Designing a nanobody against a cytochrome b5-like protein

How does a binder hold a surface that is part acid, part grease and part bare backbone? That is the problem posed by this site on a cytochrome b5-like protein from a protostome animal. An acidic helix lies near a patch of nonpolar side chains, and any polar group covered in binding needs a partner to replace the water it loses. All structures and outcomes here are computed, so every statement about binding is a prediction from a modelled interface and never a measurement.

The target sequence is: MPLNEVKVPMKEYSREEVKKHCNQQDCWIIIDRQVYDVTQYLAEHPGGVDVILEYGGRDATAAFLQKGHSADAEEILSSYLIGSLRT

The starting nanobody is: EVQLVESGGGLVQPGGSLRLSCAASGFTLSGYNMAWFRQAPGKEREGVSGIQIPNGNTYYADSVKGRFTISSDNAKNTVYLQMNSLRPEDTAVYYCARVKYDPLSQKFVNSGGYWGKGTLVTVSS

Predicted complex (target, then binder):
């Protein structure tokens, strides 16, 4: 039977590809092997730009885990997901 | 208080079209994922379509690809589902929900903890 659920096929990226996206106009971050394009978030929230941009093109998992996050924050982060890391 | 109100359902003949609306209040759509689900009598609620509102990426169940289109209007804080080429098996109560991606199941799942009353779509001769 075909699956009647909304599948979210994940594009895979290398760390080298992610590294190229490291400025305010084009910013990706890695959290828990998931890749997020947070460019629009930075444009809409200028007061927090420096903190997020520090991890542009890089793995922010340790920083994310060290800082506690609400369910709302995780839900918002999920809206910027674009894929996962390739092994 | 977060509320989602579905509307636009009705009776339509096979091959017809309907446009559903989901008016959100108590939060701003622009930073979230939103999805449409449906539930036919005697069946489990199932995902139909989803949208990542910040980037506009859309996703569809295989059974509705090419026939249904999800969209949003952030100024009106509203999500839409355009349903074309309707079939009797599309008959269901349709619900919208705030959702997040679940990497274990690779699906959008309801993250808001609530469901509205929905809007009934009946596709019948």
């Amino acid at each position: 039977m075909p699956l009647n659920e909304v599948k979210v096929p994940m594009k895979e990226y290398s760390r080298e590809e992610v590294k190229k996206h490291c400025n305010q106009q084009d910013c990706w971050i890695i959290i828990d092997r998931q890749v997020y394009d947070v460019t629009q978030y930075l444009a809409e929230h200028p007061g927090g730009v420096d903190v997020i941009l520090e991890y542009g093109g890089r793995d922010a998992t340790a920083a994310f885990l060290q800082k506690g996050h609400s369910a709302d924050a995780e839900e918002i982060l999920s809206s910027y997901l674009i894929g996962s890391l390739r092994t | 208080e977060v509320q989602l109100v579905e509307s636009g359902g009705g009776l339509v003949q096979p091959g017809g079209s309907l446009r559903l609306s989901c008016a959100a209040s108590g939060f701003t759509l622009s930073g979230y994922n939103m999805a449409w689900f449906r539930q036919a009598p005697g069946k489990e609620r199932e995902g139909v379509s989803g949208i990542q509102i910040p980037n506009g990426n859309t996703y569809y169940a295989d059974s509705v690809k090419g026939r249904f289109t999800i969209s949003s209007d952030n100024a009106k804080n509203t999500v839409y589902l355009q349903m074309n080429s309707l079939r009797p098996e599309d008959t269901a109560v349709y619900y919208c929900a705030r959702v997040k991606y679940d990497p274990l199941s690779q699906k959008f799942v309801n993250s808001g903890g609530y469901w509205g009353k929905g809007t009934l779509v009946t596709v019948s001769s």

Residues are numbered sequentially along each chain, without an antibody numbering scheme. At the outset, the binder's CDR1 and CDR2 loops gather around target Ser78 to Leu81, while CDR3 stretches from the acidic Asp72 and Glu75 to Val8 and Met10. Each variant is built on, and compared with, the best design so far, called the incumbent.

What happens when G31F and R98N are made together? The modelled interface deteriorates sharply, and no reliable pose is found. Binder Gly31 had made a backbone hydrogen bond to target Ser79, and Arg98 had formed salt bridges with target Asp72 and Glu75. Asparagine is too short and lacks the charge to replace arginine, while phenylalanine may crowd CDR1. Either edit could be responsible.

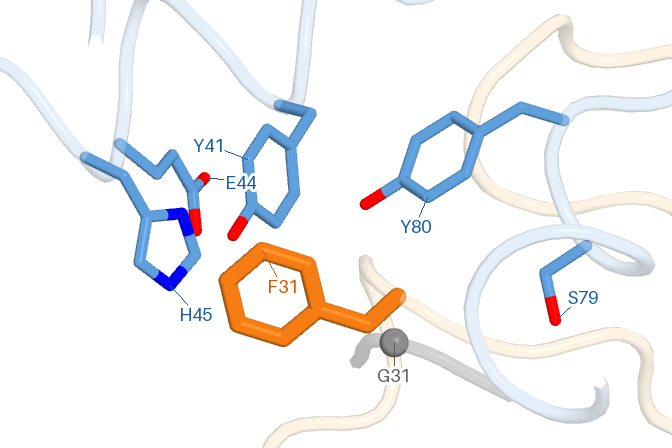
G31F near target Glu44, Ser79 and Tyr80, with the old side chain gray, the new one orange and target residues blue. Throughout, dashed lines are the polar contacts of just the one model drawn; some don't hold up in repeat predictions, and the text doesn't count them.

How does R98S fare alongside F108T? Again the modelled interface deteriorates severely, leaving no trustworthy pose. Serine cannot supply Arg98's salt bridges to the target helix, and threonine offers less surface than binder Phe108 laid against target Val8. Both variants lacking Arg98 fare badly, which suggests that its charge matters, although neither isolates it.

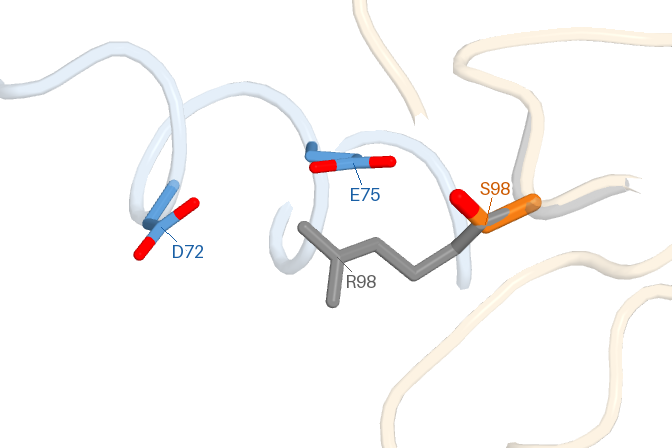
R98S beside target Asp72 and Glu75, with the variant laid onto the earlier design's pose.

What about G50K with Y101G? The result is a large deterioration, with no dependable placement of the binder. In CDR3, Tyr101 had rested on target Val8, Met10 and Leu81, its backbone hydrogen-bonded to Ser78. Glycine strips away that nonpolar cover and may loosen the loop. Meanwhile, lysine adds bulk and charge where binder Gly50 only grazed target Val6.

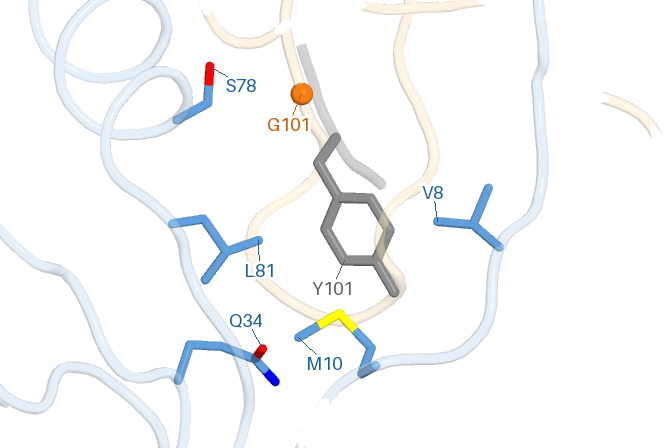
Y101G among target Val8, Met10, Ser78 and Leu81.

Where do V99T and F108Q lead? The modelled interface deteriorates. Binder Thr99 only brushes target Glu75, as valine did. Gln108 still lies against target Val8 and adds a backbone hydrogen bond with Val6. The framework contacts also shift: binder Glu46 and Ser63 lose their hydrogen bonds to target Asn4, while Phe37 and Glu44 settle against the target's N-terminal stretch. A polar amide may be a poorer neighbour for valine than a phenyl ring, though the two edits cannot be separated.

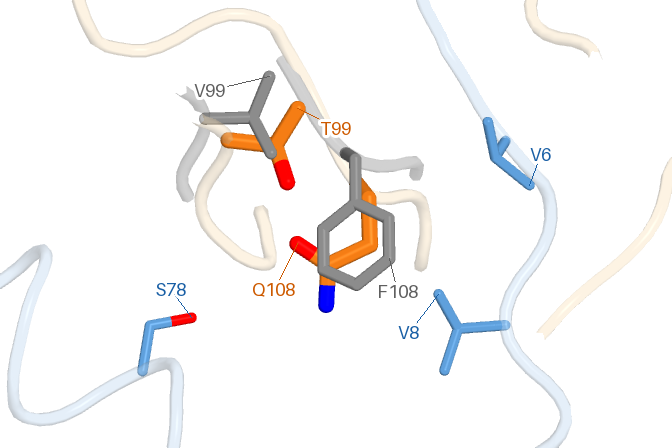
F108Q and V99T, with target Val6, Val8 and Ser78.

What does Y32H do by itself? It causes a steep deterioration of the modelled interface, and the pose becomes uncertain. Binder Tyr32 in CDR1 had leaned on target Glu75 and Ile76. Histidine's smaller, more polar ring plausibly covers this part of the helix less well, a loss that this incumbent seems unable to absorb.

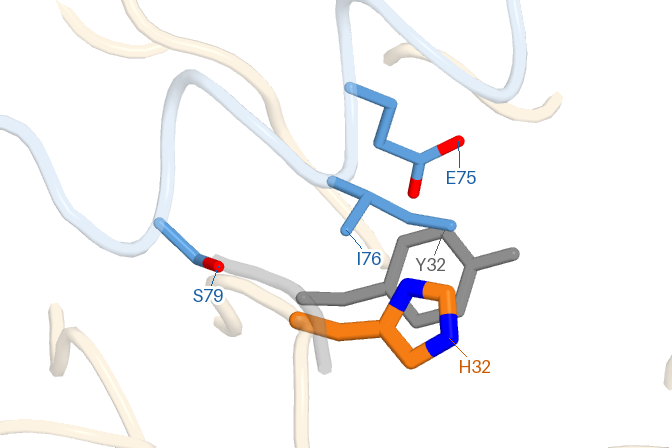
Y32H next to target Glu75, Ile76 and Ser79.

How do G31E and P54S work out? With this pair the modelled interface deteriorates. Binder Glu31 keeps the backbone bond to target Ser79 but brings a negative charge close to target Glu44, where repulsion is likely. In CDR2, Pro54 had nestled against target Ser79 and Tyr80. Serine keeps the Tyr80 contact and exchanges the other for a hydrogen bond to the Ser79 backbone. Binder Arg98 also stops packing against target Glu75.

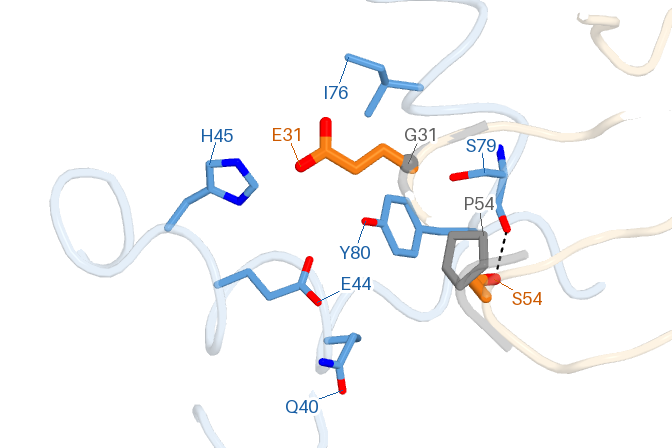
G31E and P54S, with target Glu44, Ser79 and Tyr80.

What follows from N55T alone? The modelled interface deteriorates greatly, and no convincing pose remains. Binder Asn55 had only skimmed target Gln40, Ser79, Leu81 and Ile82, so the contacts do not explain the result. Asparagine can adopt turn geometries that branched threonine resists, and the shape of CDR2 may be what suffers.

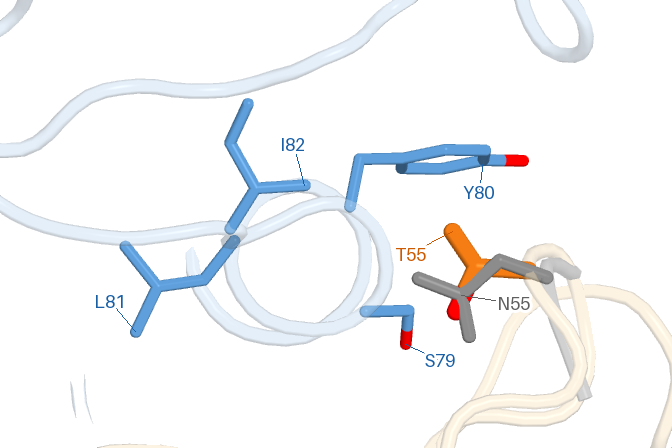
N55T near target Ser79, Tyr80, Leu81 and Ile82.

What comes of G31A with G112K? The modelled interface improves, and this variant becomes the incumbent. Binder Ala31 preserves the backbone bond to target Ser79. In CDR3, Lys112 forms a salt bridge with target Asp72, where glycine had merely grazed Glu75. Binder Pro103 gains contact with target Gln34, while Arg98 and Ser111 lose their packing on Glu75. The new charge pair may help, as may replacing flexible glycines, but neither edit can claim the gain alone.

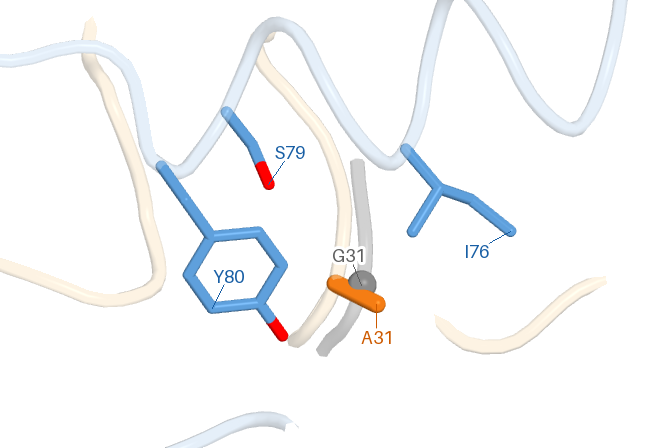
G31A beside target Ile76, Ser79 and Tyr80.

And S111D combined with K112R? A major deterioration of the modelled interface follows, without a credible pose. Binder Ser111 had hydrogen-bonded to target Glu75, and Lys112 had paired with Asp72. Arginine retains the positive charge, so suspicion falls more on the aspartate, which would face an acidic helix. Arginine's different shape could also contribute.

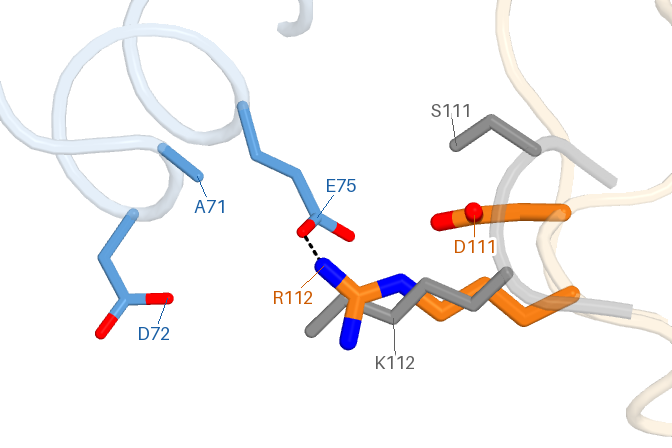
K112R and S111D opposite target Ala71, Asp72 and Glu75.

What is the effect of A31N with K112S? Here the modelled interface improves, and both edits are carried forward. Binder Asn31 keeps the backbone bond to target Ser79 and now rests on Ile76. Ser112 gives up the Asp72 salt bridge and scarcely reaches Glu75, but binder Tyr32 now hydrogen-bonds to Asp72 and lies against it. Binder Tyr59 also picks up contact with target Pro9. The closer fit of CDR1 may outweigh the lost charge pair, which is evidently dispensable.

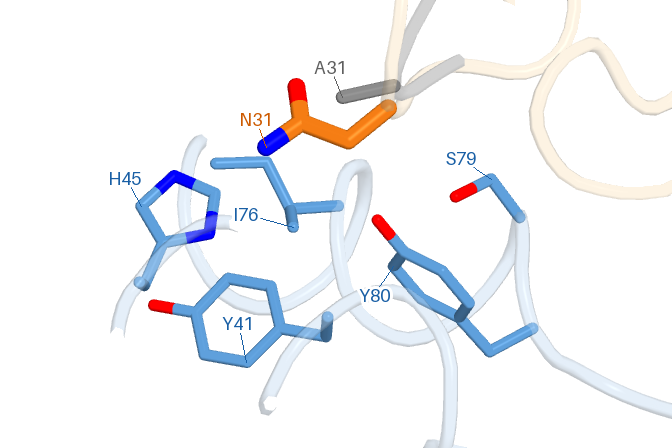
A31N with target His45, Ile76, Ser79 and Tyr80.

What does Y32H do on this incumbent? The modelled interface is essentially unchanged, and the incumbent stays. Binder His32 retains contact with target Ile76 but loses tyrosine's hydrogen bond to Asp72 and its packing on Asp72 and Glu75. The same edit was very costly earlier, so its effect depends on context. Perhaps neighbouring Asn31 now shares the work of holding the helix.

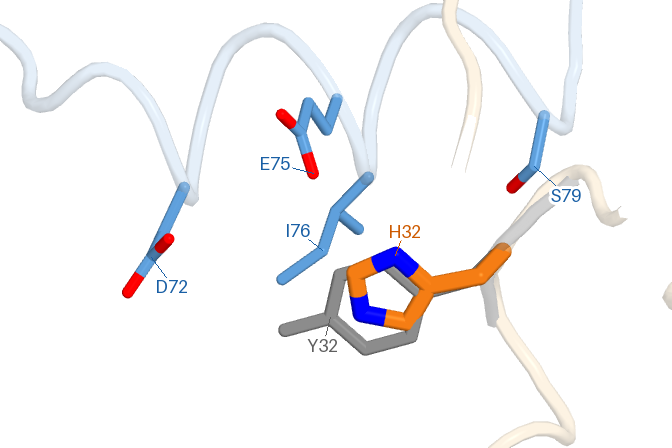
Y32H facing target Asp72, Glu75, Ile76 and Ser79.

How does S111P compare? It leaves the modelled interface about level and is not adopted. Proline in CDR3 packs against target Glu75 in place of serine's hydrogen bond, and binder Pro103 loses touch with target Gln34. That hydrogen bond therefore seems replaceable, at least by another small, uncharged residue.

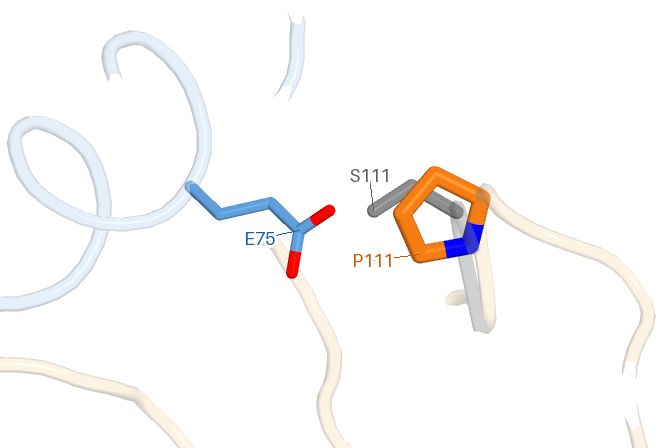
S111P against target Glu75.

What does Y101I bring? It improves the modelled interface and gives a new incumbent. Binder Ile101 keeps the packing on target Val8 and Leu81 and the backbone bond to Ser78. It gives up target Met10, which binder Gln106 now contacts, while Phe108 gains target Val6. A compact nonpolar side chain seems to cover this patch while letting the rest of CDR3 settle closer. Glycine, tried earlier, would offer no such cover.

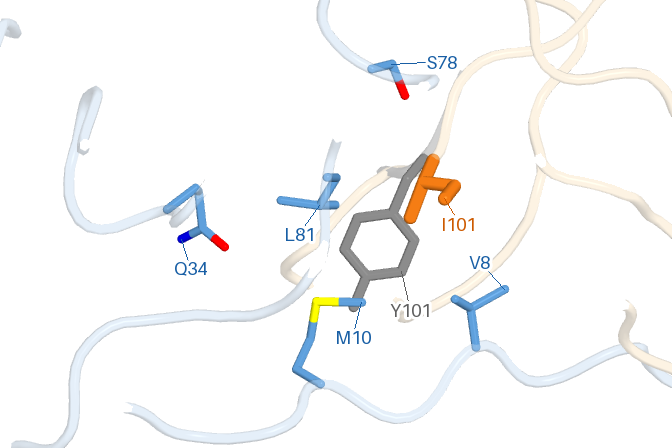
Y101I among target Val8, Met10, Ser78 and Leu81.

What about P54N on its own? The modelled interface deteriorates. Binder Asn54 hydrogen-bonds to both the backbone and side chain of target Ser79 and still touches Tyr80. However, proline's packing on Ser79 is gone, as is binder Asn31's contact with target Ile76. As the serine variant hinted, added hydrogen bonds here appear not to repay the loss of a rigid, snug ring.

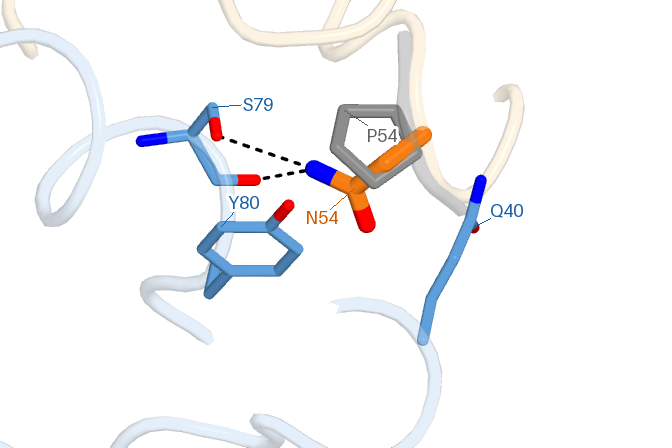
P54N near target Gln40, Ser79 and Tyr80.

How do P54G and Y59A fare together? The modelled interface deteriorates markedly. Binder Gly54 hardly reaches target Ser79 and Tyr80, and Ala59 keeps target Val8 but loses Pro9. Binder Gln52 shifts a hydrogen bond from the backbone of target Ser79 to that of Ser78, which binder Asn33 relinquishes. Binder Glu46 loses its bond to target Asn4, although Ile101 gains Met10. Removing both rings probably leaves CDR2 poorly supported.

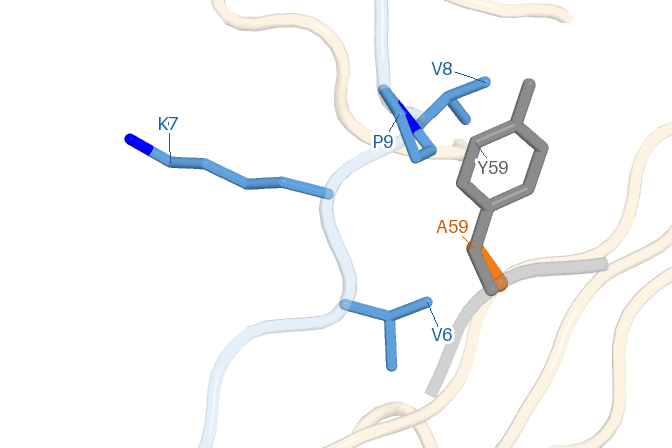
Y59A beside target Val6, Lys7, Val8 and Pro9.

What happens with N55T and P103H? The modelled interface deteriorates, though a pose is retained. Binder Thr55 grazes target Ser79 instead of Leu81 and Ile82, and His103 rests on target Gln34 as proline did. These contacts explain little. Altered loop shape is a possible cause, and threonine at 55 has now appeared in two poorer variants.

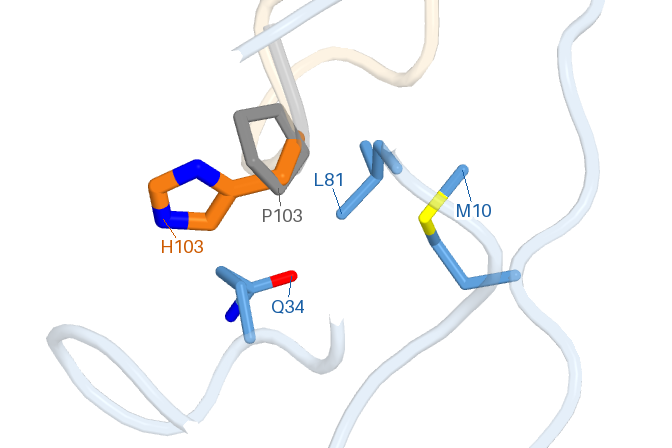
P103H with target Met10, Gln34 and Leu81.

The best design overall is the incumbent that emerged from Y101I, which differs from the start by G31N, Y101I and G112S. Its modelled interface is greatly improved over the start and is predicted with confidence.

Its sequence is: EVQLVESGGGLVQPGGSLRLSCAASGFTLSNYNMAWFRQAPGKEREGVSGIQIPNGNTYYADSVKGRFTISSDNAKNTVYLQMNSLRPEDTAVYYCARVKIDPLSQKFVNSSGYWGKGTLVTVSS

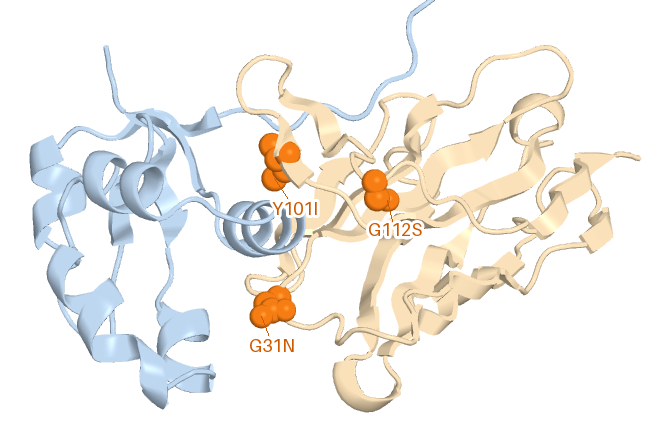
The final complex, with the target pale blue, the binder pale orange and side chains that differ from the start as orange spheres.

What, then, does this target want from a binder? Against its acidic helix, the predictions favor positive and neutral partners: binder Arg98 pairs with Asp72 and Glu75, Lys100 pairs with Glu74, and Tyr32 lies alongside. Small, uncharged residues serve at binder positions 111 and 112. Around target Ser78 to Leu81, the models favor hydrogen bonds from Asn33, Gln52 and the backbones of Asn31 and Ile101, with proline at 54 and asparagine at 55.

Over the target's Val6, Val8, Pro9 and Leu81, the predictions favor nonpolar cover from binder Ile101, Phe108 and Tyr59. Binder Gln106 bonds backbone to backbone with Val8, Lys107 pairs with Glu5, and framework Glu46 and Ser63 hold Asn4. The models caution against acids at 31 or 111, a bulky ring at 31, loss of the charge at 98, and small or polar replacements for the nonpolar contacts, although most of these warnings rest on paired edits. Here an extra hydrogen bond or salt bridge is no guarantee of better predicted binding.